Shaping a nanobody against a PqqD family protein

The surface this nanobody covers has two parts: helices that display aromatic and aliphatic side chains, and neighboring strands that present a tryptophan, with polar and charged loops around them. It belongs to a PqqD family protein from Bacillota.

Target sequence: MKKNNNVISENYLERKPARPEGISWSADENGIVTLDIENTGAFNRIAQKLLKKPKVTHIHLDEIGSFVWPLLDGEKNIIELGKEVEKHFGEKANPLYERLAKYFQILDSYHFVEWK

Starting nanobody: DVQLQASGGGSVQAGGSLRLSCVASQNITTIAWMGWYRQVPGSQRERVALINPKHTLYAGSVEGRFTISRDNAKNSIYLQMNNLKPEDSAVYYCRAITQNSYWGQGTQVTVSS

All structures and effects on binding described here are computed rather than measured. Residues are numbered sequentially along each chain, not by an antibody scheme.

At the start, the binder's Trp33 in CDR1 and His55, Thr56 and Leu57 in CDR2 meet the target's helices. In CDR3, Ile97 and Gln99 lie against target Trp25. Each variant makes replacements in the running best nanobody and is compared with it.

What do T56S + L57I do in CDR2?

Result: The variant comes out ahead in the prediction and becomes the running best. Binder Leu57 lay against target Leu71 and Glu84, whereas Ile57 meets Phe67 and Leu71, a more hydrophobic pair. That may outweigh the backbone hydrogen bond to target His88 lost at position 56, though the two effects cannot be separated.

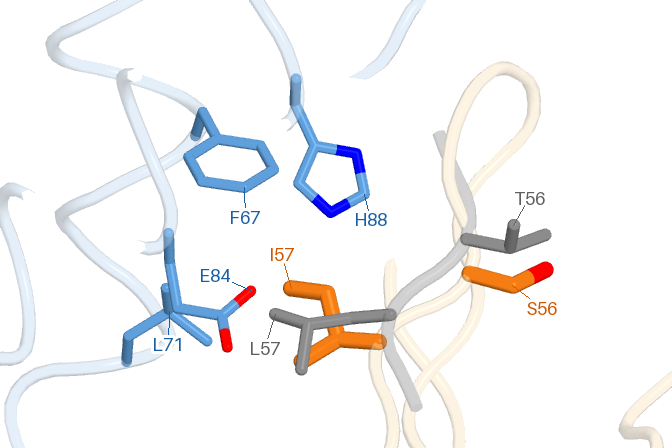
T56S + L57I, with old side chains in gray, new ones in orange, and target Phe67, Leu71, Glu84 and His88 in blue. Only one of the repeated predictions is pictured each time, with dashes for its possible hydrogen bonds; the text goes by what most predictions agree on, which may be fewer bonds.

How does the same loop respond to L50I + K54G?

Result: The pair is predicted to be very harmful. Binder Leu50 only grazed target Leu71, but Lys54 formed a salt bridge with target Glu63. Glycine removes that charge and loosens the backbone, which may be why the nanobody can no longer be placed reliably.

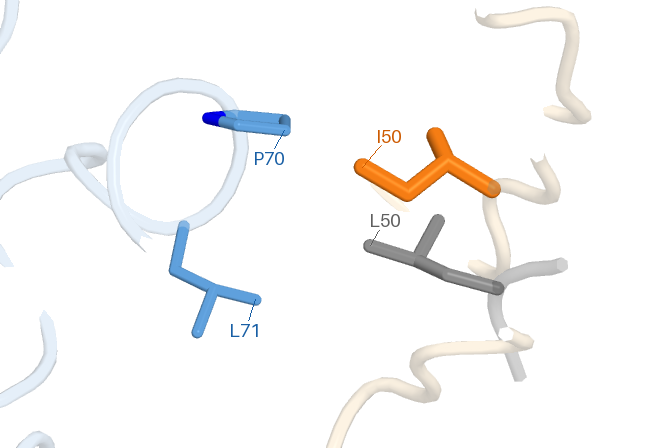
L50I beside target Pro70 and Leu71.

What about two nonpolar side chains, H55F + Q99M?

Result: This variant falls far behind in the prediction, with no dependable binding geometry. Binder His55 sat among target Phe67, His88 and Phe89 and hydrogen-bonded to His88, while Gln99 bonded to target Ser24 and the Trp25 backbone. Neither new side chain is suited to those bonds, a plausible cost.

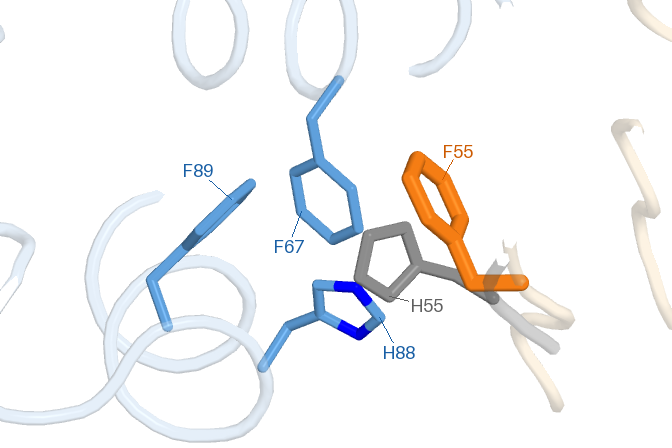
H55F with target Phe67, His88 and Phe89.

And H55W + Q99I at the same positions?

Result: These too are predicted to do great harm, and the binder's placement is uncertain. Tryptophan may crowd the target's aromatic cluster where histidine fitted, and isoleucine lacks the amide that bonded to the target's strand.

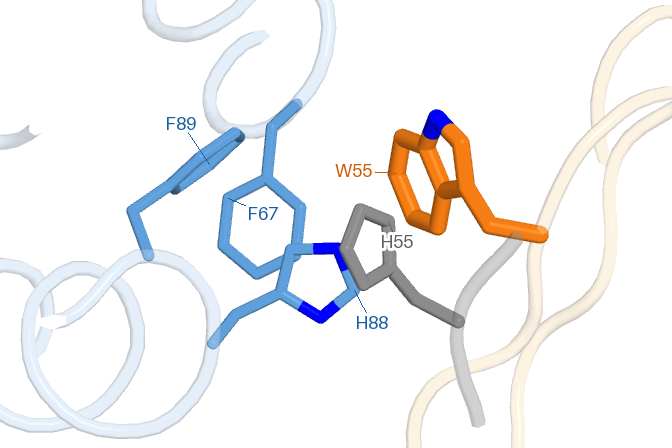
H55W among target Phe67, His88 and Phe89.

What follows from the smaller side chains of W33I + I57V?

Result: The prediction puts the variant far behind and finds no convincing complex. Binder Trp33 covered target Phe67 and Pro70, and Ile57 covered Phe67 and Leu71. Shrinking both probably leaves this hydrophobic patch poorly filled.

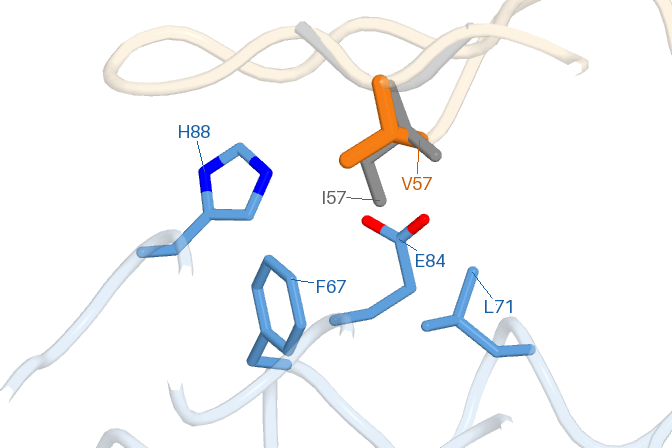
I57V, laid onto the earlier design's pose, near target Phe67, Leu71, Glu84 and His88.

How does T30V + H55G fare?

Result: It is predicted to be strongly harmful, with no clear docking position. Binder Thr30 hardly reached target Ala27, whereas His55 nestled among the target's aromatic rings. Losing the histidine is the likelier cause, although this variant does not isolate it.

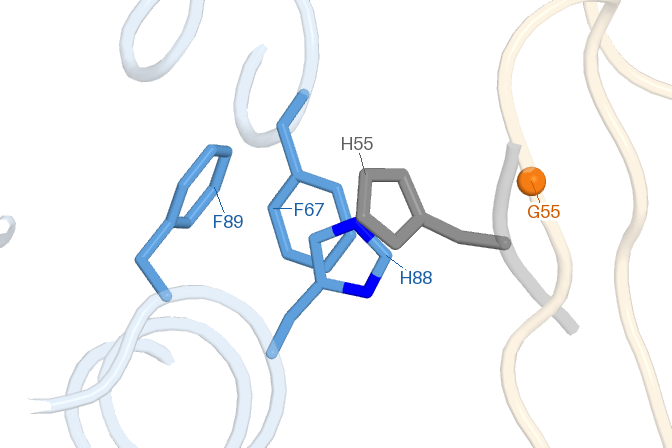
H55G opposite target Phe67, His88 and Phe89.

What happens with L50R + I57V?

Result: The variant lands far behind in the prediction and has no trustworthy pose. Both binder positions adjoined target Leu71. Arginine brings a long, charged group to that nonpolar spot, and valine is a carbon short of the isoleucine that fitted there. Either could be responsible.

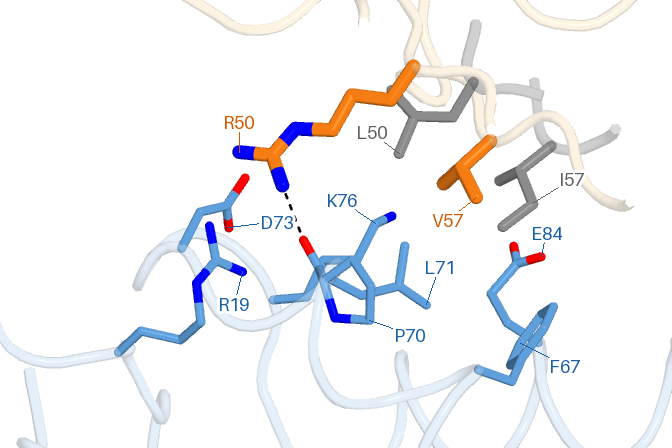
L50R + I57V with target residues including Phe67, Pro70, Leu71 and Asp73.

Where does W33H + S56T leave the design?

Result: It comes out ahead in the prediction, and both replacements are carried forward. Binder His33 gives up tryptophan's contact with target Phe67, keeps Pro70, and hydrogen-bonds to the backbone of Gly31. The restored Thr56 regains its backbone bond to target His88, and framework Arg47 now touches target Leu71. The added polar contacts may share the credit.

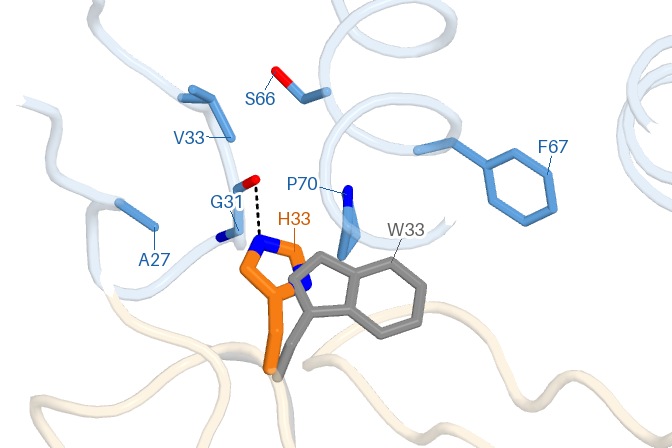
W33H near target Gly31, Val33, Phe67 and Pro70.

What do Y58E + T98G do at the rim of the interface?

Result: They are predicted to be very harmful. Binder Tyr58 and Thr98 only brushed target Glu84 and Trp25, respectively; Glu58 finds no lasting partner, and Gly98 stays marginal. Yet the nanobody shifts, and despite some new contacts, its His33 and Arg47 lose their bonds to the backbones of target Gly31 and Leu71. The replaced residues may help hold the loops in shape.

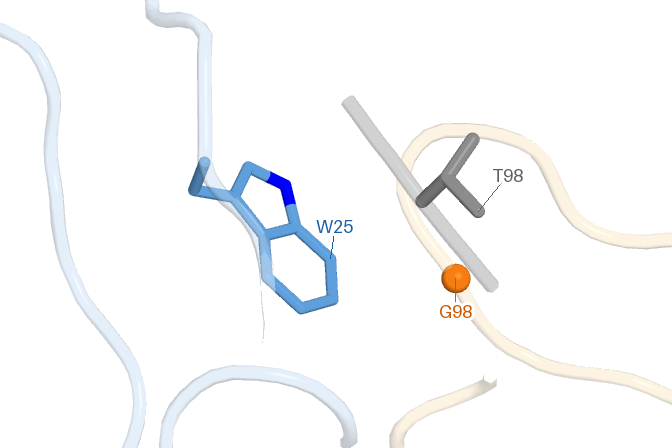
T98G beside target Trp25.

How are two positive charges, T56K + I57R, received?

Result: The variant trails far behind in the prediction, without a settled pose. Binder Thr56 bonded to target His88, and Ile57 lay against Phe67, Leu71 and Glu84. Although that glutamate could pair with arginine, the rest of the site is nonpolar and probably suits a charge poorly.

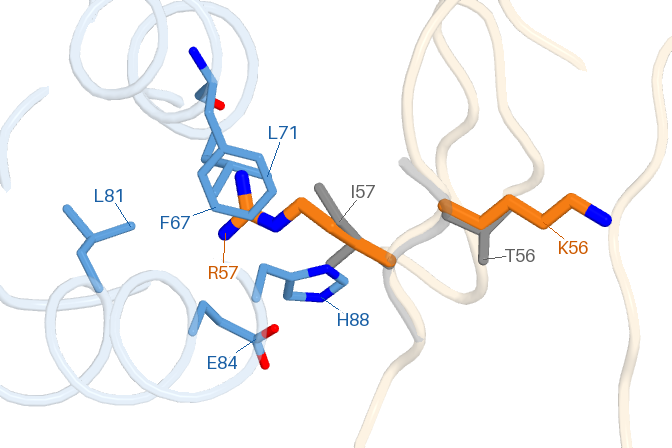
T56K + I57R, laid onto the earlier design's pose, with target Phe67, Leu71, Glu84 and His88.

What is the effect of K54R + R95Y?

Result: The predicted effect is severely harmful, and no reliable complex forms. Binder Lys54 by now only skimmed target Asn30 and Glu63, while Arg95 sat near the like charge of target Arg19. Removing that repulsion might have helped, so the contacts do not explain this outcome.

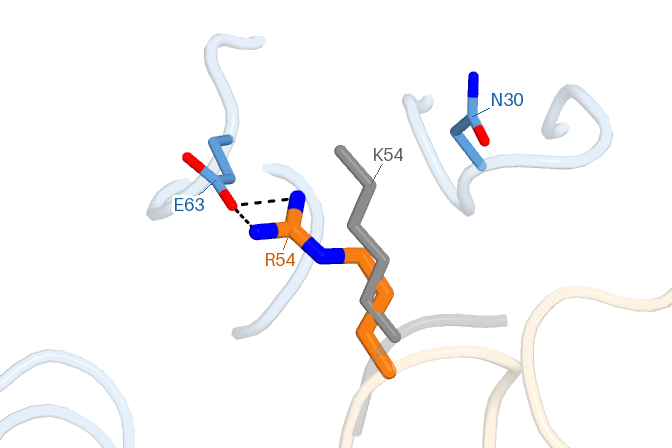
K54R near target Asn30 and Glu63.

How does L50Q + K54G compare?

Result: It comes out behind in the prediction. Binder Leu50 rested on target Pro70 and Leu71, whereas Gln50 hydrogen-bonds to the Pro70 backbone, and Gly54 has no regular partner. Binder His33 gains target Trp25 but loses Gly31, and His55 loses target Phe89. The new bond apparently does not repay the lost packing.

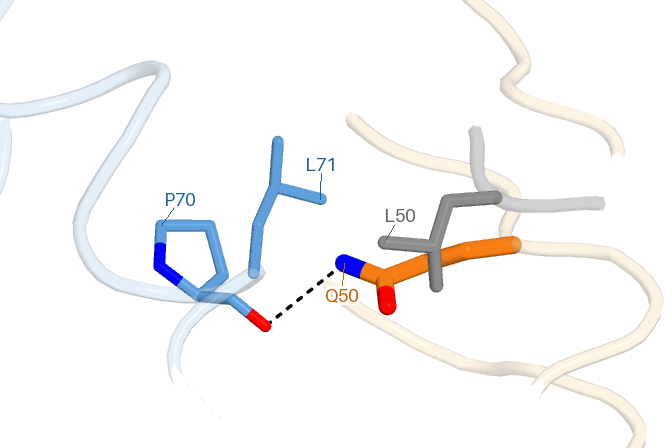
L50Q next to target Pro70 and Leu71.

What comes of H33L + T56G?

Result: The pair is predicted to be highly harmful, leaving the pose unresolved. Leucine cannot reproduce the hydrogen bond from binder His33 to target Gly31. Glycine could in principle keep the backbone bond to target His88, but its flexibility may unsettle CDR2.

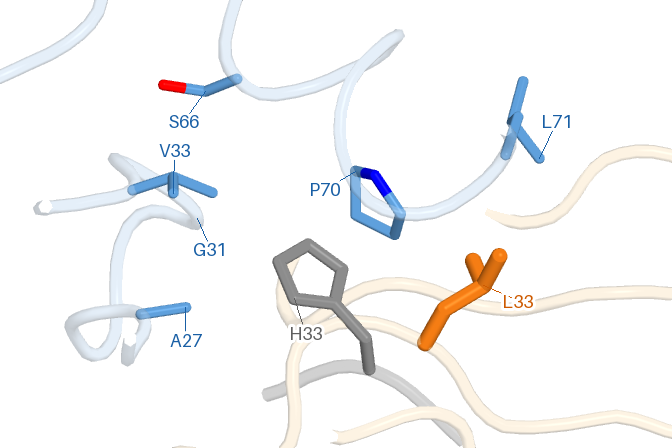
H33L near target Gly31, Val33, Ser66 and Pro70.

What about the neighboring replacements I57P + Y58F?

Result: The prediction leaves this variant far behind, with no credible placement. Proline restricts the backbone and lacks the reach of binder Ile57 toward target Phe67 and Leu71. That seems a greater disturbance than removing the hydroxyl from the binder's lightly engaged Tyr58.

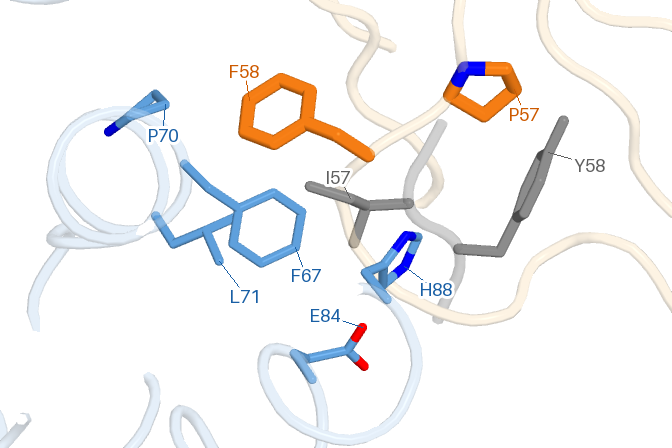
I57P + Y58F, laid onto the earlier design's pose, by target Phe67, Leu71 and Glu84.

How does CDR3 take I97A + T98R?

Result: The change is predicted to be very harmful, and the binding geometry becomes uncertain. Binder Ile97 spanned target Trp25 and Pro70, linking strand and helix. Alanine is probably too short for that job, though the arginine replacing peripheral Thr98 may also contribute.

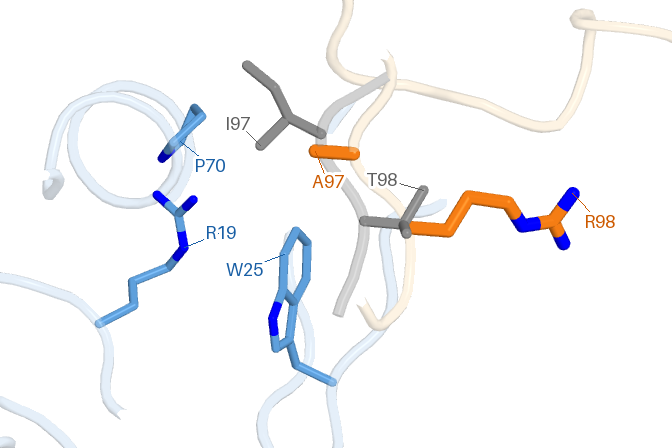
I97A + T98R, laid onto the earlier design's pose, with target Arg19, Trp25 and Pro70.

What do the larger rings of H33W + H55Y bring?

Result: The variant comes out behind in the prediction. Binder Tyr55 keeps histidine's aromatic neighbors and adds a hydrogen bond to target Glu63. Trp33 regains target Phe67 but forfeits the Gly31 bond, and binder Arg47 and Pro53 let go of target Leu71 and Gly31, respectively. These losses seem to outweigh the gains.

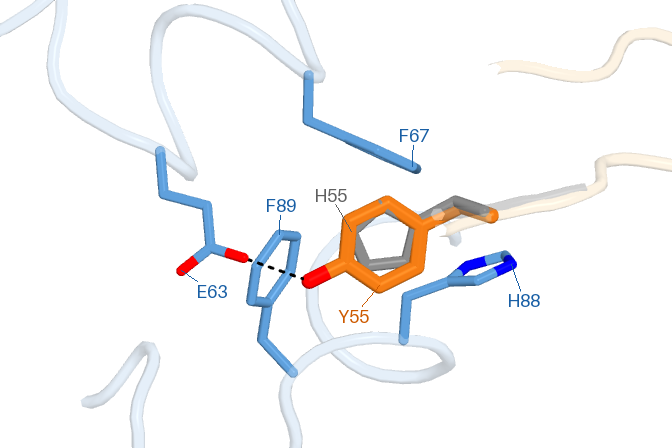
H55Y with target Glu63, Phe67, His88 and Phe89.

And two serines, N52S + Q99S?

Result: They are predicted to be helpful, making this the running best. Binder Gln99 bonded to the backbone of target Trp25, while Ser99 bonds to the backbones of both Ile23 and Trp25, suggesting that a short polar group fits here. Binder position 52 loses a faint contact with target Phe67. Elsewhere, binder His33 trades target Gly31 for Trp25, and Arg47 gains a backbone bond to target Glu75, although binder Glu46 also nears that like charge.

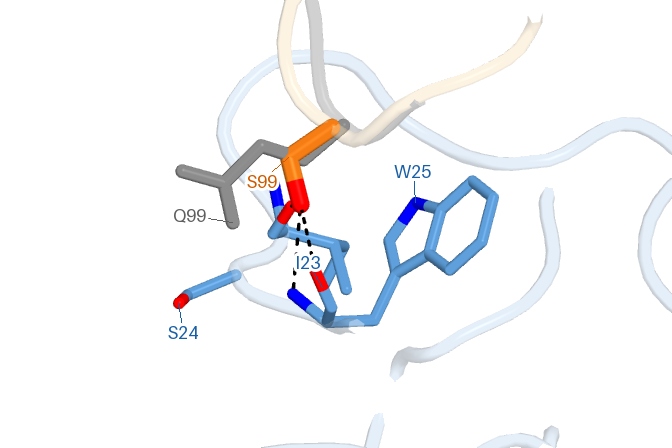
Q99S alongside target Ile23, Ser24 and Trp25.

What does Y58K + I97A do?

Result: It drops far behind in the prediction and cannot be docked with confidence. Binder Tyr58 had only a glancing contact with target Glu84, while alanine again removes the bulk between target Trp25 and Pro70. The repeat points toward a need for Ile97, without isolating it.

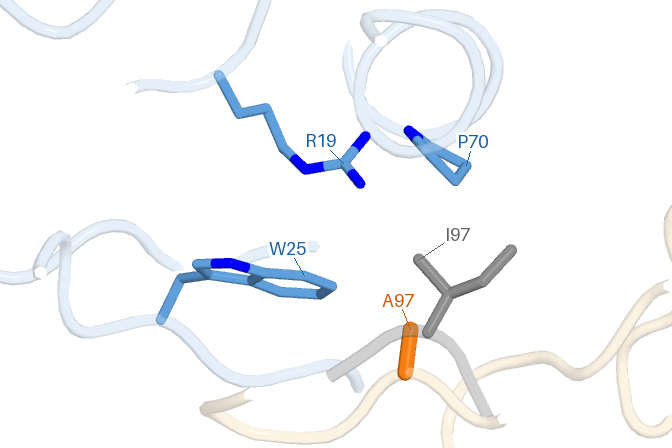
I97A, laid onto the earlier design's pose, near target Arg19, Trp25 and Pro70.

How do the polar side chains of T56Q + I57H perform?

Result: They are predicted to be strongly harmful. Binder Gln56 retains the backbone bond to target His88, and His57 hydrogen-bonds to target Glu84 but loses Phe67. Binder Ile97 also parts from target Pro70, and Arg47 from target Glu75. Hydrophobic coverage appears to matter more here than an extra hydrogen bond.

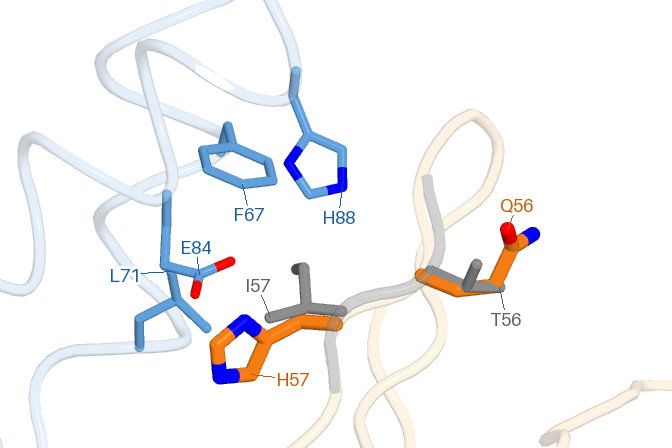
T56Q + I57H with target Phe67, Leu71, Glu84 and His88.

The overall best design carries W33H + N52S + L57I + Q99S, with position 56 back at its original threonine. It comes out far ahead of the starting nanobody in the prediction, and its interface is modelled with confidence.

Final nanobody: DVQLQASGGGSVQAGGSLRLSCVASQNITTIAHMGWYRQVPGSQRERVALISPKHTIYAGSVEGRFTISRDNAKNSIYLQMNNLKPEDSAVYYCRAITSNSYWGQGTQVTVSS

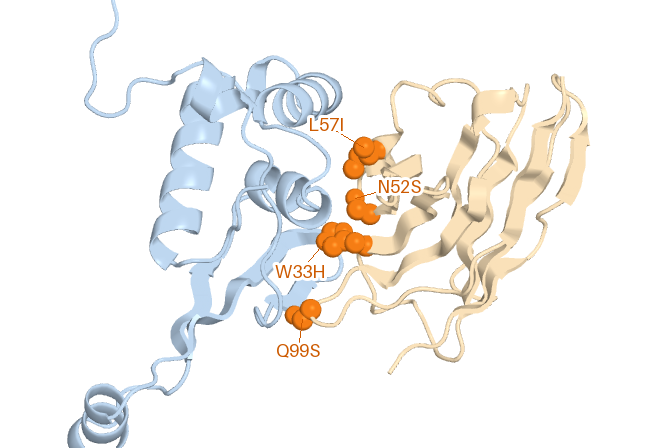
The whole final complex, with the target in pale blue, the binder in pale orange, and side chains that differ from the start as orange spheres.

For this target, the predictions favor a hydrophobic center with compact polar groups around it. Binder Ile57 covers target Phe67 and Leu71, Ile97 spans target Trp25 and Pro70, and Leu50 adds packing against Pro70. Histidine is the favored ring both at binder position 33, beside target Trp25 and Pro70, and at 55, among target Phe67, His88 and Phe89.

Around that center, the predictions favor a small hydrogen-bonding side chain at binder position 99 for the target's backbone, and threonine at 56 with its backbone bond to target His88. The framework contributes too: binder Arg47 forms a salt bridge with target Asp73, and binder Glu63 with target Lys87.

Because the replacements came in pairs, the warnings for single positions are inferences. In the binder, the predictions argue against shrinking Ile57 or Ile97, putting polar or charged groups at 50 or 57, using aliphatic side chains at 33 or 99, and introducing glycine or proline into the binding loops, even where a residue seems to do little at the interface.